A binder at this site on bS6, a small ribosomal subunit protein from Mycoplasmatota, must cover a β-sheet surface where nonpolar and aromatic side chains lie among charged ones. The chemical problem is to shield the nonpolar groups from water while leaving the charges either solvated or paired. The structures and binding effects described here are all computed, and none is measured.

Target sequence: MTKYEIMFIIRPTTPEETRQALIEEFQNIFTSRDSEVVKVDTWGLRDMAYEIQKHRKGYYVVMDVKATEEARAEFDRVIALREDVIRHIMIKDVR

Starting minibinder, 88 residues: GNEDDGELIYIQGPYPVSKAVVELYYSASEEDKMYIANFLLALYDEKPEAAYNILKKMKDKKIAEKLLKELEKNPDFKEVIEKVKKKQ

This is the structural model for those sequences.
Amino acid sequence: MTKYEIMFIIRPTTPEETRQALIEEFQNIFTSRDSEVVKVDTWGLRDMAYEIQKHRKGYYVVMDVKATEEARAEFDRVIALREDVIRHIMIKDVR
Amino acid sequence: GNEDDGELIYIQGPYPVSKAVVELYYSASEEDKMYIANFLLALYDEKPEAAYNILKKMKDKKIAEKLLKELEKNPDFKEVIEKVKKKQ
């Protein structure tokens, strides 16, 4: 398994309940595919450095995972389809 | 994956970065990790002014300098990095 750190940004207008369900859905992608969610860190609502889709704020989440390639690929596919997520980055731990 | 897969980074699309860039990310403090991730997103979105402003906020200036040096080697980011450097 490979370690990744994922940061994703959720629209500030997404209701709290929807936001929590989305984060849980992302966790379940890993936990259902022989993978582990090591940490979920919600940084919360923050000013963004530039406007994205007319938003100047975003809700920032960081997830540390140990993932199979199948889980990584499915997460990447699913998160790209979620309109509530305006940006994400996934950084492989190569240390 | 292969050992070289450490160069892949997803920014709403496949923009690979070097292993050296990833190592800089993981050597940074938690706050500077957030700045590096946002800096990479700003480069991908071709927002040099925002990217420059993010770099100025980083606490570890040596990491910021090394990050620019490594990313300007990547042809995908070379032009936007040149615009970032002009702001300095």

In the starting model, the binder's loop from Ile9 to Gln12 runs along the target strand that carries Arg87 to Ile91. Binder helix 2 meets the target's Glu5, Ile91 and C-terminal tail. Helix 3 crosses the sheet over target Met7, Trp43, Tyr60 and Ile89 and reaches Arg87 and the loop residue Tyr50, while helix 4 rests against Ala49 and Tyr50 of that target loop.

Each variant makes one substitution in the running best, initially the starting design, and is compared with it. A substitution is carried forward only when it improves the prediction.

Asn38Phe, in helix 3, leaves predicted binding about the same. Asparagine hydrogen-bonds to target Tyr60 and packs against it. Phenylalanine cannot form that bond, but it keeps the packing and extends it to target Ile9, Met48, Ala49 and Tyr50. The broader nonpolar contact may simply offset the lost polar one.

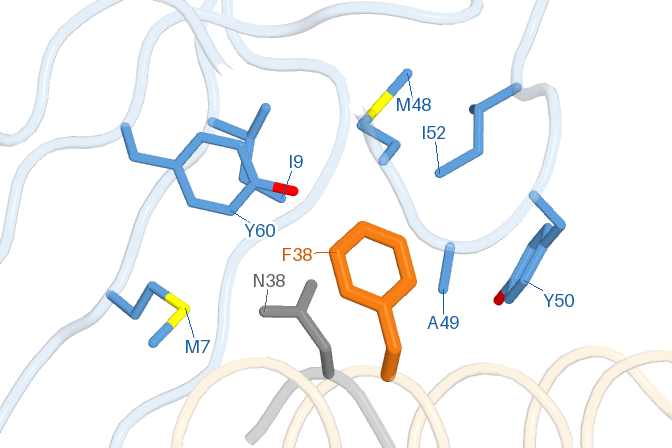
Asn38Phe near target Ile9, Met48, Tyr50 and Tyr60, with the old side chain in gray, the new one in orange and target residues in blue. In every panel, a dashed line is a polar contact in that particular model; the text counts only contacts that most of the models share.

Asp45Leu, also in helix 3, is predicted to destabilize the complex severely. Aspartate forms a salt bridge with target Arg87 and both hydrogen-bonds to and packs against target Tyr50. Leucine only packs against Arg87, and the backbone hydrogen bond from binder Leu41 to Tyr50 disappears too. A nonpolar side chain probably leaves these polar groups poorly satisfied.

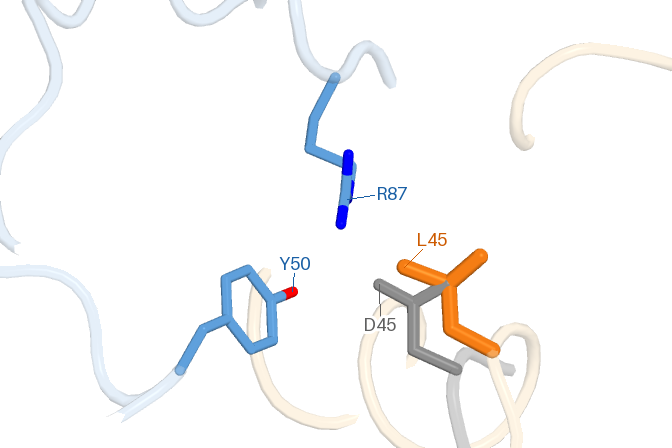
Asp45Leu with target Tyr50 and Arg87.

Val22Tyr is a poorer predicted binder. In helix 2, valine sits against target Ile91 and Val94, whereas tyrosine contacts only Ile91. Binder Tyr26 loses its hydrogen bond to the backbone of target Glu5, although binder Leu8 gains a backbone bond with target Lys92. The rigid ring may be hard to accommodate beside the target's tail.

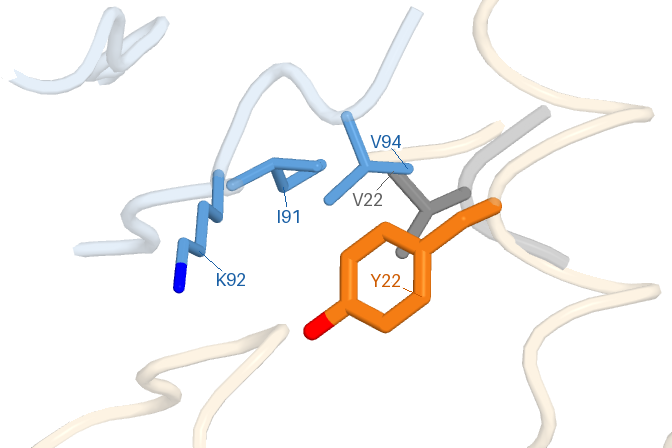
Val22Tyr beside target Ile91, Lys92 and Val94.

Asp45Gln comes out far behind in the prediction. The neutral amide hydrogen-bonds to target Arg87 in place of the salt bridge, and the side chain no longer engages target Tyr50. Polarity alone appears to be insufficient here.

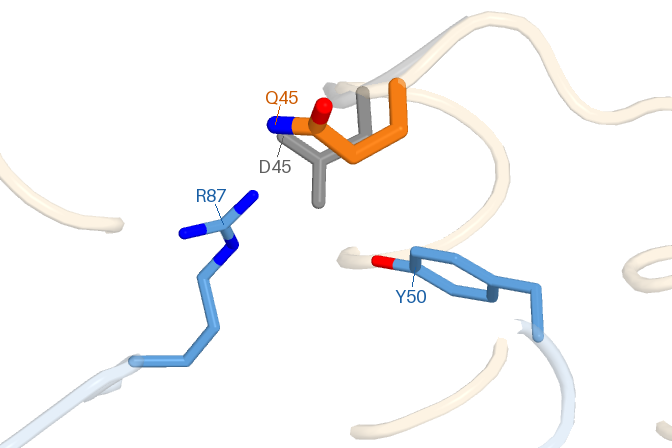
Target Tyr50 and Arg87 around Asp45Gln.

Asp45Glu is expected to be a much weaker binder. Glutamate retains the salt bridge with target Arg87 and the packing on target Tyr50, but loses the hydrogen bond to that tyrosine. Binder Ala50 also parts from target Ala49. Since the charge is unchanged, the likely cause is geometric: an extra methylene keeps the carboxylate from serving both partners at once.

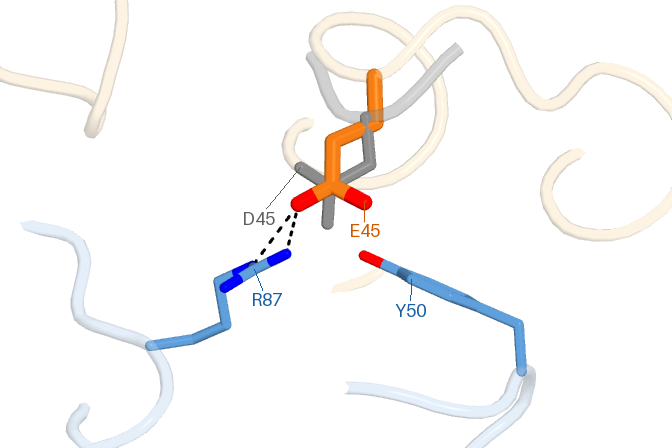
Asp45Glu shown with the target's Tyr50 and Arg87.

With Asp45Thr, the complex is predicted to be strongly destabilized. Threonine is short like aspartate, but it is uncharged and only grazes target Tyr50 and Arg87. Binder Leu41 again loses its backbone hydrogen bond to Tyr50. A small hydroxyl side chain seems unable to stand in for the carboxylate.

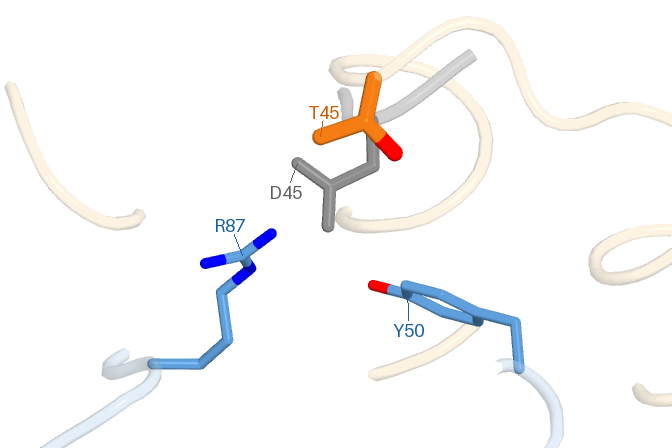
Asp45Thr next to target Tyr50 and Arg87.

Leu41Val, in helix 3, comes out behind in the prediction. Valine preserves leucine's backbone hydrogen bond to target Tyr50 and its packing on target Arg87, so the direct contacts do not explain the result. The losses fall in the binder loop, where Ile9 leaves target Ile91, Gln12 leaves Arg87, and Tyr10 loses its backbone bond with target Met90. The longer leucine may help to seat that loop.

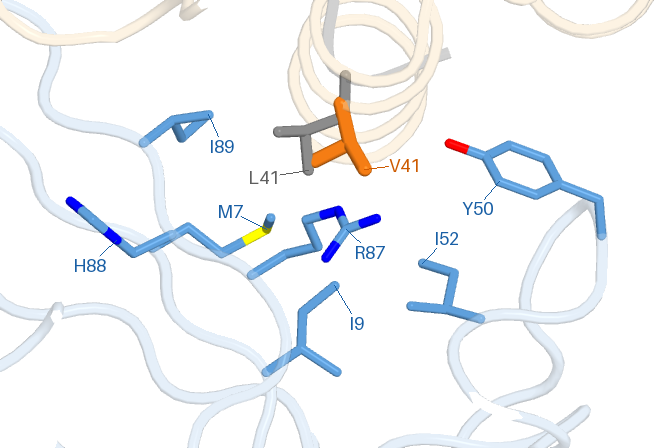
Leu41Val among target Met7, Tyr50, Arg87 and Ile89.

Tyr10Val makes little difference to predicted binding. This loop tyrosine packs on target Arg72, Asp76 and Met90 and pairs with the Met90 backbone, whereas valine contacts target Ile89 instead. Binder Ile11 moves from Ile89 to Asp76 and Met90, and binder Leu41 picks up Ile89. The loop apparently rearranges so that neighbors cover much of the vacated surface.

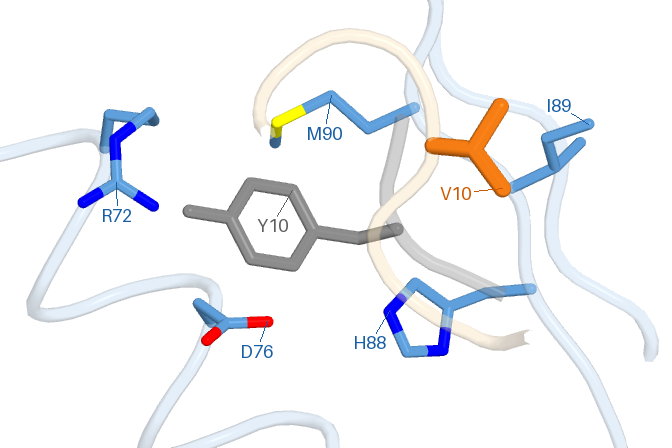
Tyr10Val with target Arg72, Asp76, Ile89 and Met90.

Met34Leu is predicted to stabilize the complex and becomes the running best. From helix 3, methionine packs on target Trp43 and Tyr60. Leucine keeps Trp43 and exchanges Tyr60 for target Met7, which binder Asn38 now also touches, while binder Gln12 loses its packing on target Arg87. Leucine suits a helix and may fit this patch of sheet better, though the contacts alone do not establish why it is preferred.

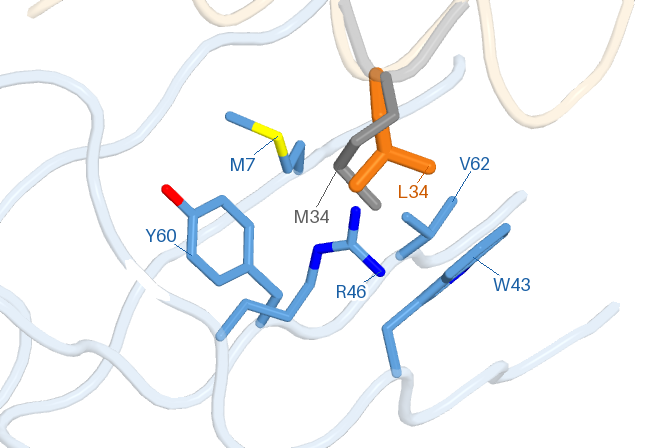
Met34Leu near target Met7, Trp43 and Tyr60.

Asp45Ile, made in this new background, is a far poorer predicted binder. Isoleucine packs on target Tyr50 but offers neither the hydrogen bond to it nor the salt bridge with target Arg87. The backbone bond from binder Leu41 to Tyr50 is lost, as is the contact of binder Asn38 with target Met7. Nonpolar packing again seems a poor replacement for the polar network.

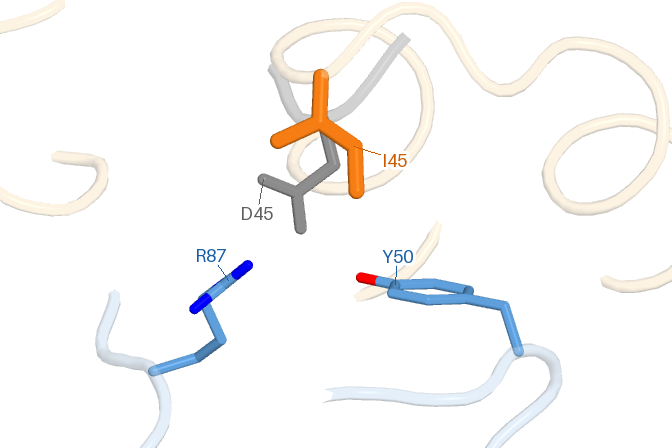
Asp45Ile alongside target Tyr50 and Arg87.

Ala37Ile comes out level in the prediction. In the running best, this helix 3 alanine touches only target Met7, and isoleucine adds target Ile89 and Ile91. Binder Ala42 gains a backbone hydrogen bond to target Tyr50. However, binder Leu34 and Asn38 both lose Met7, and Asn38 loses its hydrogen bond to target Tyr60. The added bulk seems to win contacts at its neighbors' expense.

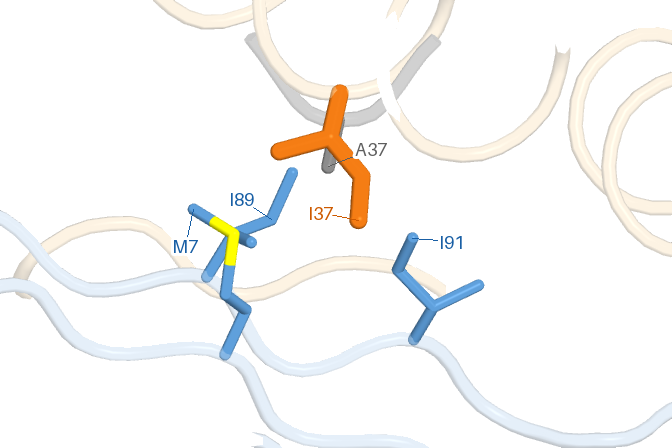
Ala37Ile with target Met7, Ile89 and Ile91.

Gly6Asn is expected to be a stronger binder and joins Met34Leu in the running best. Neither residue at this helix 1 position makes a lasting contact with the target, so the contacts do not account for the gain. Replacing a flexible glycine could steady the segment that leads into the binding loop, but this is conjecture.

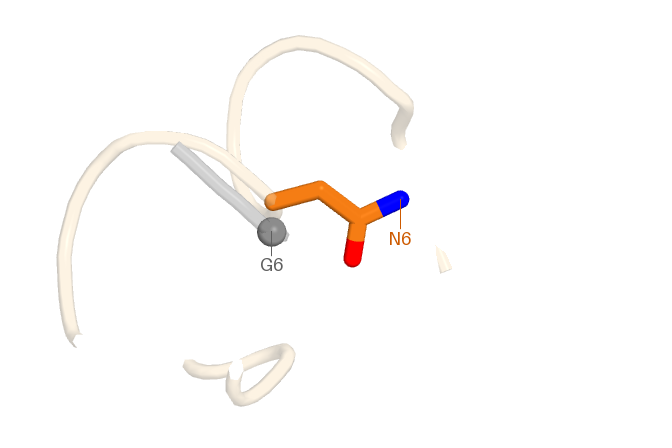
Gly6Asn, with no target residue near enough to be drawn.

Leu34Arg is about as good a predicted binder as the running best, and leucine stays. Arginine keeps target Trp43, exchanges target Met7 for Val62 and forms a salt bridge with target Glu5. Against this, binder Glu30 comes close to the like charge of Glu5, and binder Asn38 loses both its packing on Met7 and its hydrogen bond to target Tyr60. The position evidently tolerates a charge, perhaps because arginine's long stem can still cover the tryptophan.

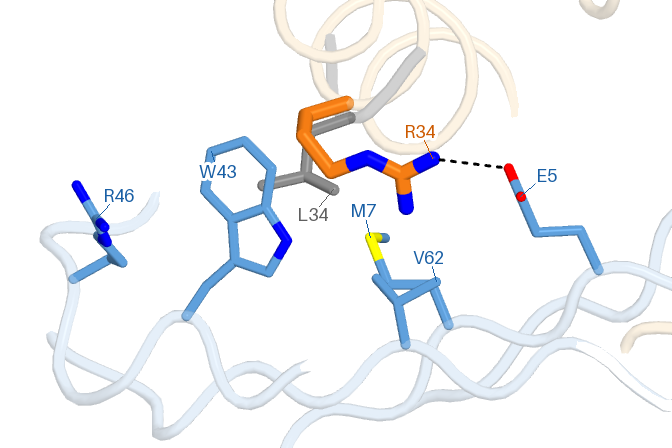
Leu34Arg among target Glu5, Met7, Trp43 and Val62.

Tyr26Ser, in helix 2, has no clear effect on the predicted stability of the complex. Tyrosine packs on target Glu5, Ile91, Lys92, Asp93 and Arg95 and hydrogen-bonds to the backbones of Glu5, Ile91 and Asp93. Serine instead packs on Asp93 and Val94, bonds to the Val94 backbone, and uses its own backbone to bond to Arg95. Binder Glu7 gains a salt bridge with Lys92 as binder Leu8 loses the backbone bond it has with that residue in the running best. The target's tail may be adaptable enough to compensate for the missing ring.

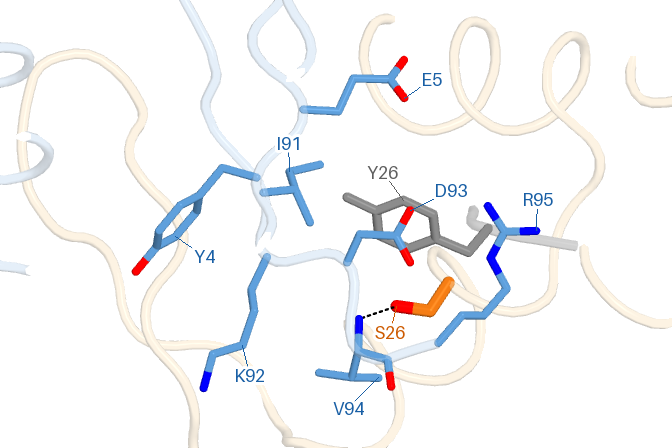
Tyr26Ser beside target Glu5, Ile91, Asp93, Val94 and Arg95.

Predicted binding is also essentially unchanged by Leu8Pro. Leucine in this loop pairs with target Lys92 through the backbone, while proline, which has no amide hydrogen, makes no persistent contact. Binder Ile9 leaves target Ile89, but binder Glu7 forms a salt bridge with Lys92 and packs on target Val94, which may make up the difference.

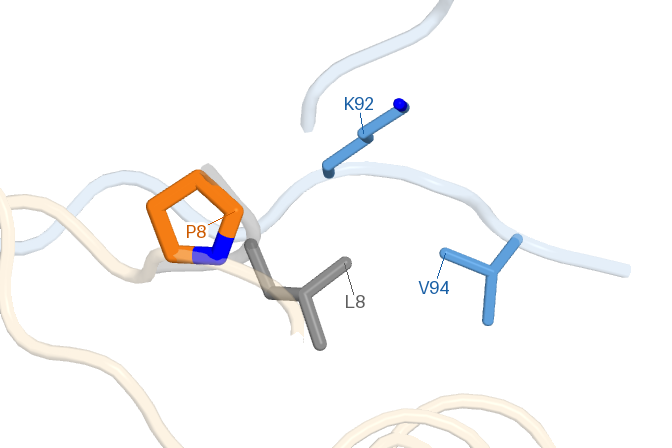
Leu8Pro near target Lys92 and Val94.

Gln12Tyr is predicted to destabilize the complex. In the running best, this loop glutamine only brushes target Asp76 and His88, whereas tyrosine packs on His88 and Ile89. Earlier in the loop, binder Leu8 loses its backbone bond with target Lys92, and binder Ile9 leaves both target Ile89 and Ile91. Seating the ring probably pulls the loop away from the strand.

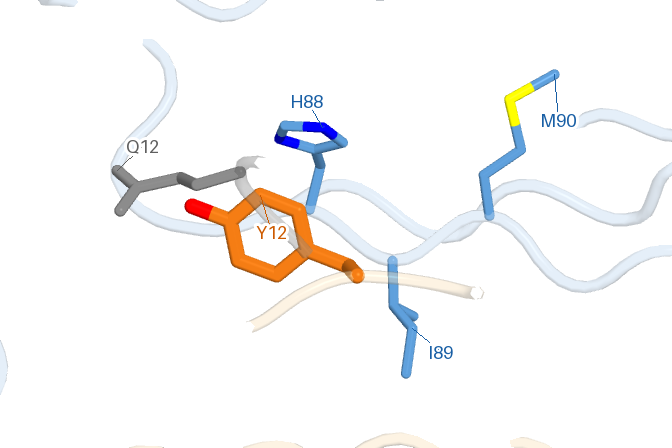
Gln12Tyr with target His88, Ile89 and Met90, the old binder superposed on the new pose.

Leu8Trp comes out neither ahead nor behind in the prediction. The backbone bond with target Lys92 gives way to a glancing contact, and the indole finds no surface to pack against. Together with the proline variant, this suggests that position 8 contributes little through its side chain.

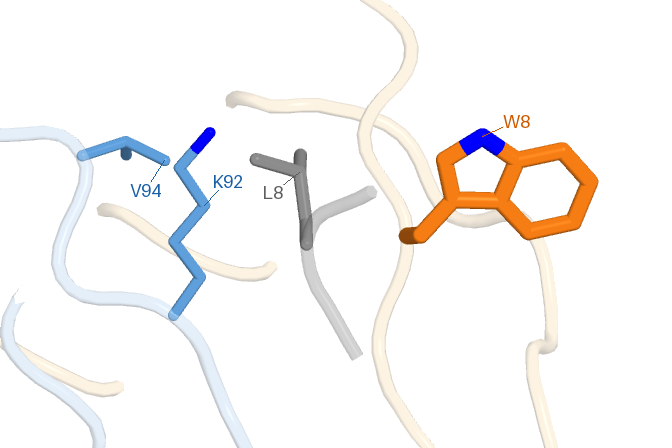
Leu8Trp with target Lys92 and Val94.

Val22Met is expected to bind about as well as the running best. Methionine keeps valine's contacts with target Ile91 and Val94 and adds Lys92. Binder Tyr10 gains a hydrogen bond to target Arg72 and binder Gln12 a backbone bond with target His88, while binder Leu8 and Ile9 lose target Lys92 and Ile89, respectively. Unlike tyrosine, the flexible chain seems to fit without giving up Val94.

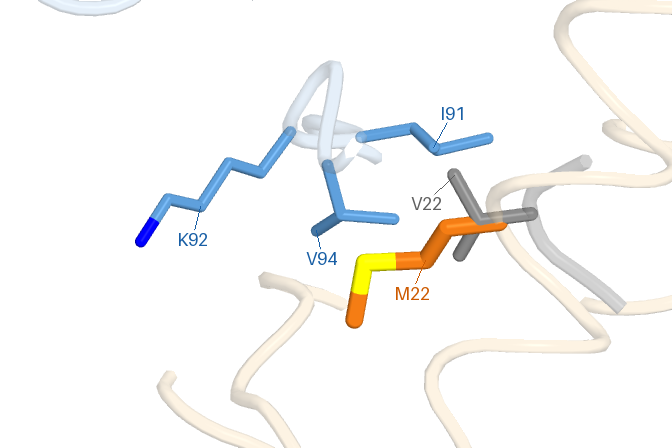
Val22Met beside target Ile91, Lys92 and Val94.

The best design overall is Gly6Asn/Met34Leu. It is a better predicted binder than the starting design, and its interface is modelled with confidence.

Final sequence: GNEDDNELIYIQGPYPVSKAVVELYYSASEEDKLYIANFLLALYDEKPEAAYNILKKMKDKKIAEKLLKELEKNPDFKEVIEKVKKKQ

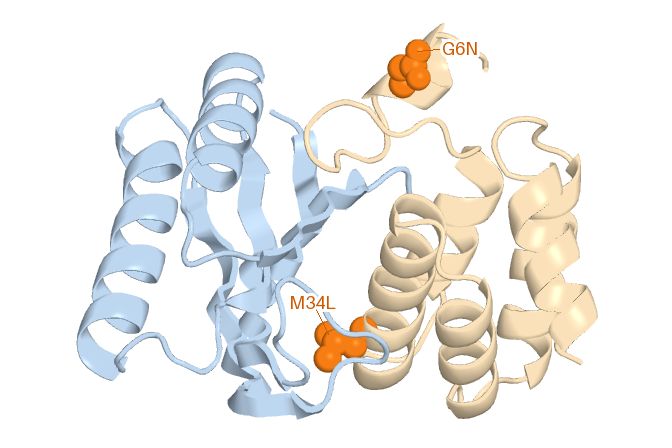
The whole final complex, with the target in pale blue, the binder in pale orange and the side chains of Gly6Asn/Met34Leu as orange spheres.

Above all, the predictions favor aspartate at binder position 45, where a short carboxylate can pair with target Arg87 and hydrogen-bond to target Tyr50. Longer, neutral and nonpolar replacements all lose that hydrogen bond and carry a large predicted penalty. Along the same helix, leucine is favored over valine at position 41. At position 34, against target Trp43, leucine is favored over methionine, and arginine does about as well. Position 22 suits an aliphatic side chain, valine or methionine, that reaches both target Ile91 and Val94. Away from the interface, asparagine is preferred to glycine at position 6.

The predictions disfavor tyrosine at positions 22 and 12. They also suggest keeping binder Ile9 against target Ile91, a contact lost in both Leu41Val and Gln12Tyr. Positions 8, 10, 26, 37 and 38 tolerate the substitutions tried, and extra bulk at 8, 37 or 38 brings no predicted gain. This target appears to reward precise polar geometry at Tyr50 and Arg87, supported by nonpolar packing across the sheet that leaves neighboring contacts in place.